The target is a DUF7489 domain-containing protein from Actinomycetes.

Target sequence: MVKSRKVQEEDAWDGVVADKTRRSTDGSGLYHYVEVRLSGGGTGRFRVDKALWETLSVGDRLVKEAGAAAPARA

Starting antibody Fv, numbered sequentially along each chain: VH: EVQLVQSGAEVKKPGSSVKVSCKASGGKFSKYRISWVRQAPGQGLEWMGGILLAFGIENYAQKFQGRVTITADESTSTAYMELSSLRSEDTAVYYCARSYGLTVHLESWGQGTLVTVSS VL: NFMLTQPHSVSESPGKTVTISCTRSSGDIRSGFVYWYQQRPGSAPTTVIYRNTNRPSGVPDRFSGSIDSSSNSASLTISGLKTEDEADYYCQSYDTTDPPMVFGGGTKLTVL

In silico complex, binder last:
């Protein structure tokens, strides 16, 4: 299953970055996405901030803790 | 605060089936994965499979593929594990366990259900 | 698919330190987080370490977890052993490319 959405504070997951993509908005900006192979199976697609996105590589482990505003590289 | 309460012990004959229930309380049931783990007498823990209702994802260990069915009823916050074609080697305590969100950490465990298979 | 290998048993005296290893047979130990569970006789398991090194609330800081890439293993270290630590200990991990989780064979810790 793949969902493209901004990460919510209450979400909890972890996995391995499988892909990184960027898509233009209707304005002048870019949305930054990561595709994550989740520890429990399946794949999620999450919108993340540019700053985090630029630090990530395919193969990095990424953790979203419940209550955190954003995921973090492990 | 999170509790998983399992159905009672069962004695079964070889060749029959068993269905163990696991009722969850606390938190939103659809936000959790329920896993089933068994433990034969004097033996280690063995993952059988699990279900994540929010995404309709079921996973089974290869050893049990074809004999185990894991289901859930969100309206009653209850998960079920059914194991068919029982053999004496299936005598074990069967645990359900709960992971928050999409993680695999087995954070909460049921009390276990002893299933004895004997002729 | 991979296996996690633990020593069958370990023993040590109260106040001493024990380390329980968990070696992955194929693939990199770093491909998935490692979890450690304690199981006392007649009870369901409880978590002592999650995601390699973290302790849940209520678990004493004498429990610690570590990863050693060179031996492809994880370890649970228990210092200041107490008789109440006598239990079975299981490691658990996963690989995102296969059905999700594998347990080690378990280690019986005896505190003499």
């Amino acid at each position: 299953m793949v969902k493209s959405r901004k990460v919510q504070e209450e979400d909890a997951w972890d996995g391995v970055v499988a892909d990184k993509t960027r898509r233009s908005t209707d304005g002048s900006g870019l949305y930054h996405y990561v595709e994550v192979r989740l520890s429990g199976g399946g794949t999620g697609r999450f919108r993340v901030d540019k700053a985090l996105w630029e630090t990530l590589s395919v193969g990095d482990r990424l953790v979203k803790e419940a209550g955190a505003a954003a995921p973090a590289r492990a | 605060e999170v509790q998983l309460v399992q159905s009672g012990a069962e004695v079964k004959k070889p060749g029959s089936s068993v269905k163990v229930s696991c009722k969850a309380s606390g938190g939103k049931f659809s936000k959790y994965r329920i896993s089933w783990v068994r433990q034969a007498p004097g033996q280690g823990l063995e993952w059988m499979g699990g279900i994540l209702l929010a995404f309709g994802i079921e996973n089974y260990a290869q050893k049990f593929q074809g004999r185990v069915t894991i289901t859930a009823d969100e309206s009653t916050s209850t998960a079920y594990m059914e194991l068919s074609s029982l053999r004496s080697e299936d005598t074990a305590v069967y645990y359900c366990a709960r992971s928050y969100g999409l993680t695999v950490h087995l954070e909460s465990w049921g009390q276990g259900t002893l299933v004895t298979v004997s002729s | 698919n991979f296996m996690l290998t633990q020593p069958h048993s370990v023993s040590e005296s109260p106040g001493k330190t024990v380390t329980i290893s968990c070696t992955r047979s194929s693939g990199d130990i770093r491909s998935g987080f490692v979890y450690w569970y304690q199981q006392r006789p007649g009870s369901a398991p409880t978590t002592v370490i999650y995601r390699n090194t973290n302790r849940p609330s209520g678990v004493p800081d004498r429990f610690s977890g570590s990863i050693d890439s060179s031996s492809n293993s994880a370890s649970l270290t228990i210092s200041g052993l107490k008789t109440e630590d006598e239990a079975d200990y299981y490691c658990q991990s996963y690989d995102t490319t296969d059905p999700p989780m594998v347990f080690g064979g378990g280690t019986k810790l005896t505190v003499l």

Every structure and outcome here comes from a computer prediction, not from a binding measurement.

What happens with threonine in place of light-chain Asn52, which has no lasting contact with the target?

Prediction: Computed binding holds level, and the starting design remains the incumbent, the best so far. Thr52 only grazes target Arg61, probably too lightly to matter.

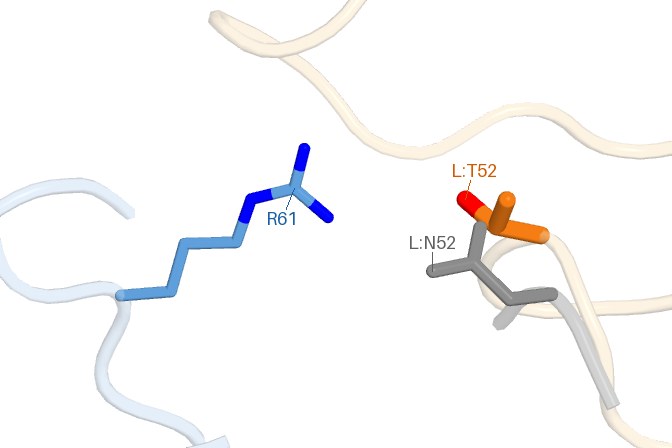
Threonine in place of light-chain Asn52 near target Arg61, with the old side chain gray, the new one orange and the target blue. Only one of the repeated predictions is pictured each time, with dashes for its possible hydrogen bonds; a bond that most other predictions lack is treated as absent in the text.

How about tyrosine in place of heavy-chain Phe55, serine in place of heavy-chain Thr103 and phenylalanine in place of light-chain Gly32? Thr103 rests against target Ala12 and Trp13, while Phe55 brushes target Met1 and Gly32 brushes target Arg61.

Prediction: This variant is predicted to bind far worse. It cannot be placed reliably on the target, so no contacts reveal which substitution is responsible.

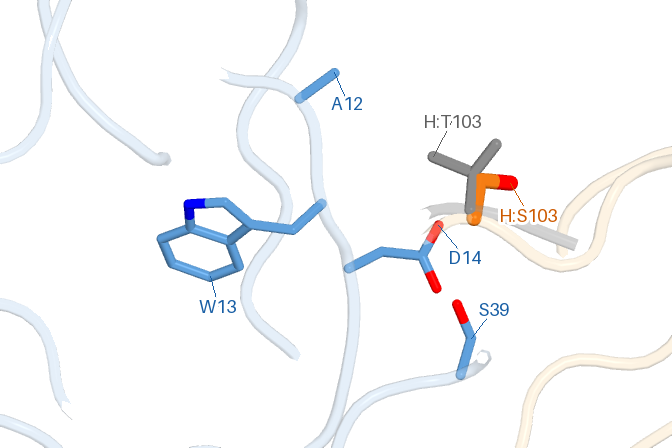
Serine in place of heavy-chain Thr103, with target Ala12, Trp13, Asp14 and Ser39.

What does tyrosine do in place of heavy-chain Val104, which sits against target Ser39?

Prediction: Computed binding drops steeply, and no convincing complex forms. A large aromatic ring may not fit where the compact valine sits.

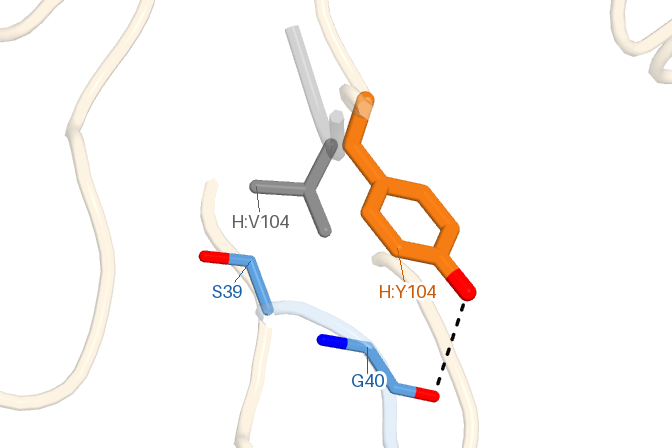
Tyrosine in place of heavy-chain Val104, with target Ser39 and Gly40.

What about tyrosine in place of heavy-chain Phe55, now with methionine in place of light-chain Phe33? Phe55 skims target Met1, and Phe33 lies across target Asp14, Arg61 and Val63.

Prediction: Affinity is expected to stay about the same. Tyr55 meets target Arg5, but Met33 keeps only Arg61, and light-chain Tyr94 loses its hydrogen bond to target Asp14. Gains and losses may cancel, and neither substitution is kept.

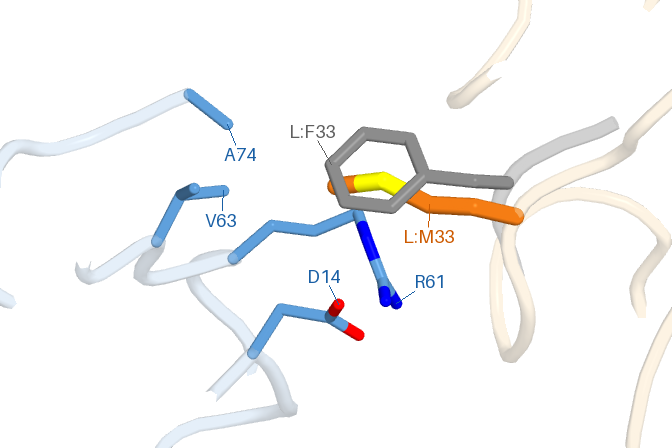
Methionine in place of light-chain Phe33, with target Asp14, Arg61 and Val63.

What follows from arginine in place of heavy-chain Tyr100 and isoleucine in place of light-chain Phe33? Tyr100 hydrogen-bonds to the backbone of target Glu10 and touches Ala12 and Ala66, while Phe33 covers target Asp14, Arg61 and Val63.

Prediction: The pair badly underperforms in silico. With no dependable model of the complex, the two effects cannot be separated.

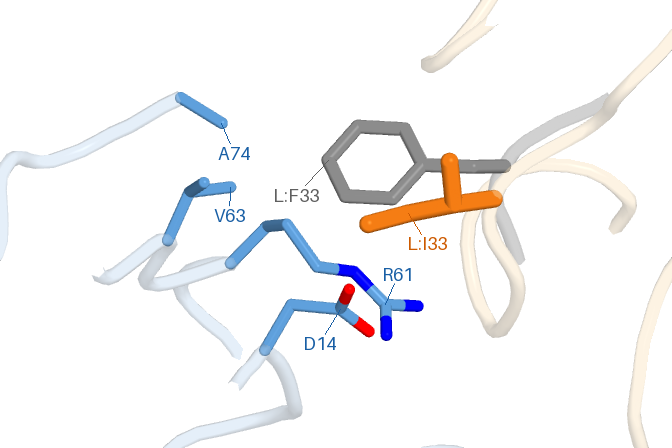
Isoleucine in place of light-chain Phe33, with target Asp14, Arg61 and Val63.

What if the only change is methionine in place of heavy-chain Phe55, at the fringe of target Met1?

Prediction: Computed binding is essentially unchanged, so the incumbent stays. Met55 finds no stable partner, and the ring apparently has little contact to lose in this design.

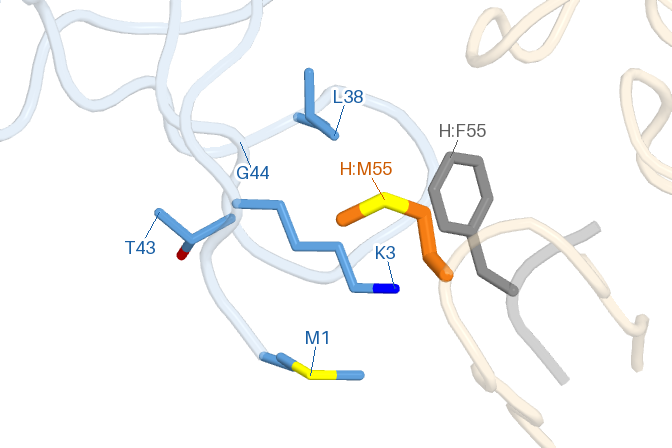
Methionine in place of heavy-chain Phe55, with target Met1, Lys3, Thr43 and Gly44.

How does aspartate fare in place of light-chain Tyr94, which hydrogen-bonds to target Asp14 and leans on Ser39?

Prediction: The variant is predicted to bind better and becomes the incumbent. Asp94 stays against Ser39 and hydrogen-bonds to the backbone of target Gly40, while heavy-chain Phe55 and Leu102 pick up target Val2. A short carboxylate can accept a hydrogen bond from an exposed backbone amide, which may explain why it suits this loop.

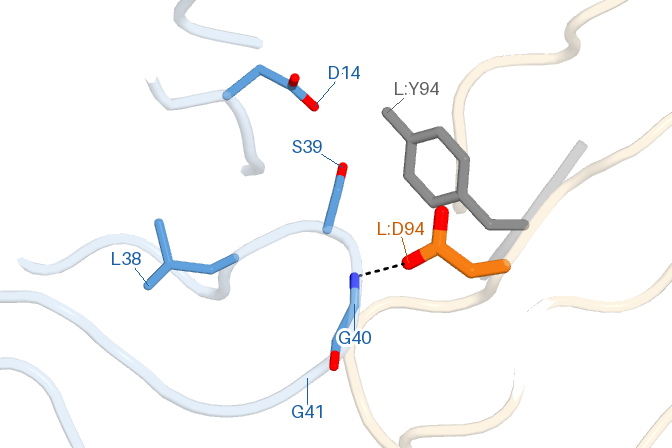
Aspartate in place of light-chain Tyr94, with target Asp14, Ser39 and Gly40.

What about threonine in place of heavy-chain Ile57 and methionine in place of heavy-chain Leu102? Ile57 has no regular partner, whereas Leu102 touches target Val2 and Trp13 and forms a backbone-to-backbone hydrogen bond with Ala12.

Prediction: The result is a tie in silico, and neither substitution is retained. The antibody shifts, exchanging some polar contacts for others. Met102 preserves the Ala12 bond and the Trp13 contact, suggesting that another hydrophobic side chain can do leucine's job.

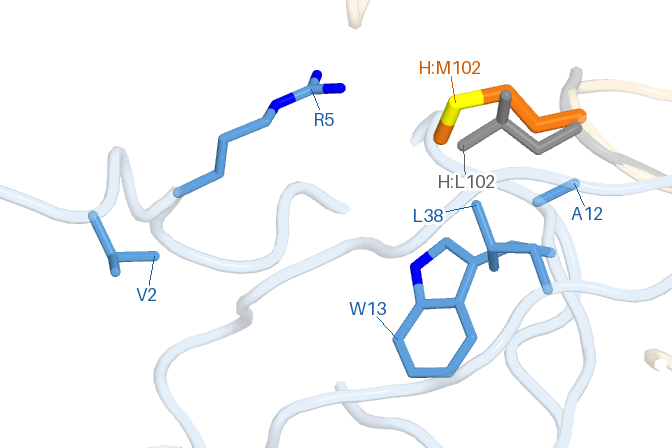
Methionine in place of heavy-chain Leu102, with target Val2, Ala12 and Trp13.

What comes of asparagine in place of heavy-chain Lys31, which forms a salt bridge with target Glu10?

Prediction: Computed binding goes up, and Asn31 is carried forward. It only brushes target Arg5 and Asp11, but heavy-chain Arg33 now engages target Gly40, and heavy-chain Tyr100 trades its hydrogen bond to target Glu10 for one to Glu65. Letting go of Glu10 may allow the antibody to settle better elsewhere.

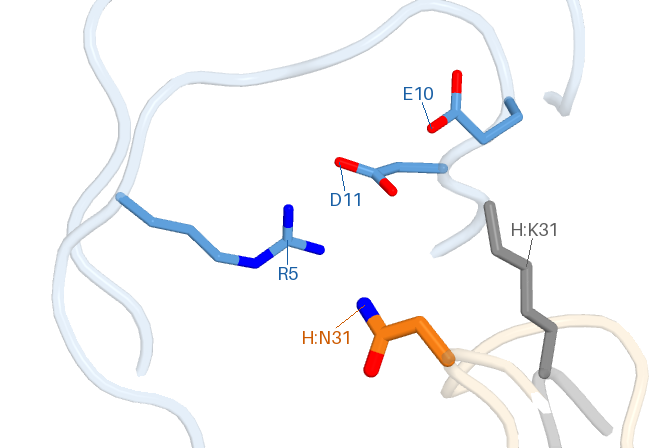
Asparagine in place of heavy-chain Lys31, with target Arg5, Glu10 and Asp11.

What happens with leucine in place of heavy-chain Ile57 and lysine in place of light-chain Phe33? Ile57 now grazes target Met1, and Phe33 still spans target Asp14, Arg61 and Val63.

Prediction: The combination is expected to reduce affinity sharply. Leu57 makes no persistent contact, and Lys33 only skims target Asp14, Arg61 and Ala74. Losing a nonpolar surface and putting a positive charge near Arg61 is a plausible cause, though this variant alone cannot establish it.

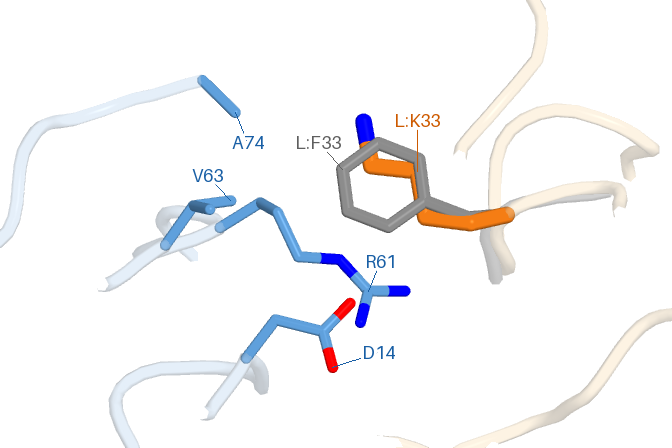
Lysine in place of light-chain Phe33, with target Asp14, Arg61, Val63 and Ala74.

And leucine in place of heavy-chain Ile57 with histidine in place of heavy-chain Asn59? Ile57 lightly touches target Met1, and Asn59 hydrogen-bonds to the backbone of target Gly40.

Prediction: Computed binding hardly moves, and the incumbent stands. Leu57 again lacks a partner and His59 merely grazes Gly40, so that hydrogen bond seems dispensable. Since Leu57 is tolerated here, Lys33 is the likelier culprit in the previous variant.

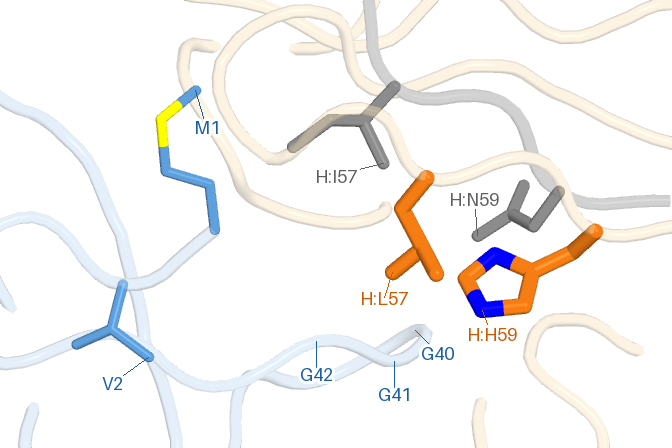
Histidine and leucine in place of heavy-chain Asn59 and Ile57, with target Met1, Gly40 and Gly41.

What does phenylalanine do in place of heavy-chain Leu102, which rests on target Trp13 and pairs its backbone with that of Ala12?

Prediction: This variant is predicted to bind much worse. Phe102 keeps both interactions and also reaches target Leu38, so the contacts do not explain the loss.

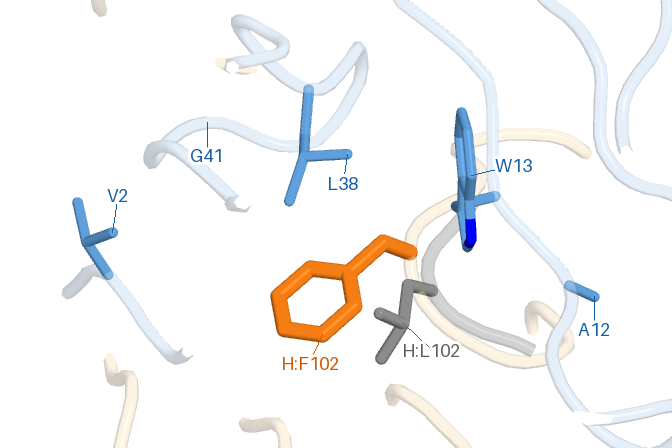
Phenylalanine in place of heavy-chain Leu102, with target Ala12, Trp13 and Leu38.

How about tryptophan in place of light-chain Gly32 and glutamine in place of both light-chain Asp94 and Asp95? Asp94 holds target Ser39 and Gly40, Asp95 skims the same pair, and Gly32 brushes target Arg61.

Prediction: Computed binding goes down a long way. Trp32 and Gln95 make only glancing contacts, and Gln94 keeps Ser39 but loses the Gly40 hydrogen bond. That loss may contribute, although several heavy-chain contacts also rearrange.

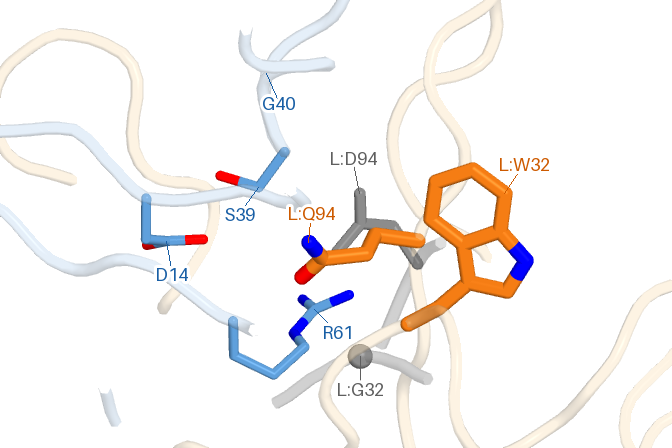
Glutamine and tryptophan in place of light-chain Asp94 and Gly32, with target Ser39, Gly40 and Arg61.

What about lysine in place of heavy-chain Tyr100 and asparagine in place of light-chain Ser31? Tyr100 lies against target Ala12 and Ala66 and hydrogen-bonds to Glu65 and the Ala66 backbone. The Ser31 backbone hydrogen-bonds to target Arg61.

Prediction: The variant outperforms the incumbent in silico and replaces it. Light-chain Asn31 keeps the backbone bond, while Lys100 only grazes the two alanines. Heavy-chain Thr103 regains target Ala12, and light-chain Arg51 settles against target Glu65. The benefit may lie with these neighbours, and neither substitution can claim it alone.

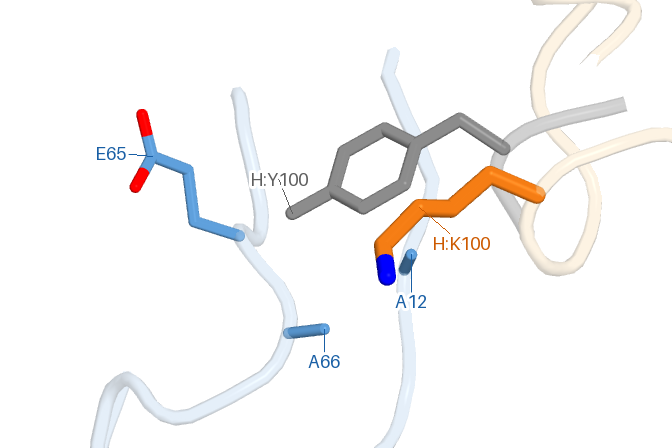
Lysine in place of heavy-chain Tyr100, with target Ala12, Glu65 and Ala66.

What happens when the heavy chain takes alanine in place of Ile57, phenylalanine in place of Leu102 and isoleucine in place of Val104? On the target, Ile57 now brushes Gly42, Leu102 holds Ala12 and Trp13, and Val104 meets Ser39.

Prediction: Together they are expected to enhance affinity, and all three are kept. Ala57 and Ile104 have the same partners as before, while Phe102 adds target Arg5 and Phe46. Heavy-chain Phe55 also reaches Phe46, and heavy-chain Asn31 hydrogen-bonds to Arg5. Aromatic rings pair well with arginine and with other rings, which may help here. Because Phe102 alone fares badly in an earlier design, its fit probably depends on the substitutions around it.

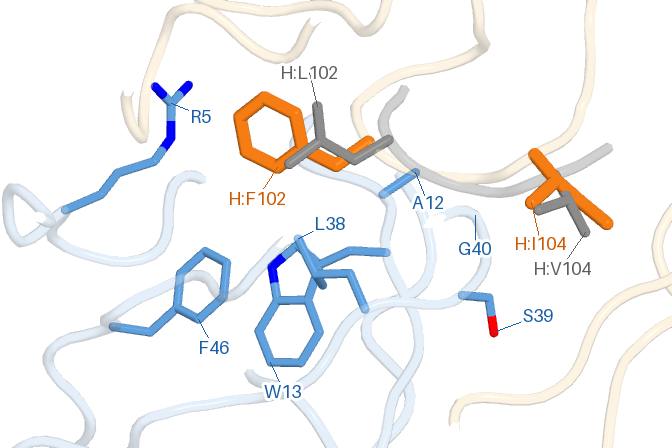
Phenylalanine and isoleucine in place of heavy-chain Leu102 and Val104, with target Arg5, Trp13, Ser39 and Phe46.

This variant is the best overall, with a confidently modelled interface and far better predicted binding than the start. It carries heavy-chain Asn31, Ala57, Lys100, Phe102 and Ile104, plus light-chain Asn31 and Asp94.

Final sequence: VH: EVQLVQSGAEVKKPGSSVKVSCKASGGKFSNYRISWVRQAPGQGLEWMGGILLAFGAENYAQKFQGRVTITADESTSTAYMELSSLRSEDTAVYYCARSKGFTIHLESWGQGTLVTVSS VL: NFMLTQPHSVSESPGKTVTISCTRSSGDIRNGFVYWYQQRPGSAPTTVIYRNTNRPSGVPDRFSGSIDSSSNSASLTISGLKTEDEADYYCQSDDTTDPPMVFGGGTKLTVL

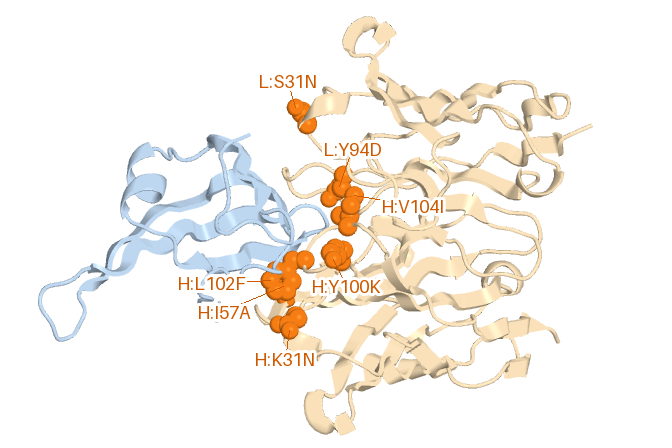
The final complex, with the target pale blue, the antibody pale orange and side chains that differ from the start as orange spheres.

The predictions favor a binder that offers hydrogen bonds to the target backbone from Ser39 to Gly41, here through light-chain Asp94 and heavy-chain Arg33 and Asn59. Target Trp13 suits a hydrophobic side chain at heavy-chain position 102, with its backbone bonded to target Ala12 and heavy-chain Thr103 alongside. Phenylalanine at 102 is favored only in the combination where it also reaches target Arg5 and Phe46, as heavy-chain Phe55 does. Around target Asp14, Arg61 and Val63, the predictions favor keeping light-chain Phe33, with light-chain Arg51 forming a salt bridge to target Glu65. At heavy-chain position 31, they prefer neutral asparagine to lysine.

They argue against tyrosine at heavy-chain position 104, where valine or isoleucine fits, and probably against lysine at light-chain position 33. Heavy-chain position 57 appears tolerant, and holding on to target Glu10 seems unnecessary.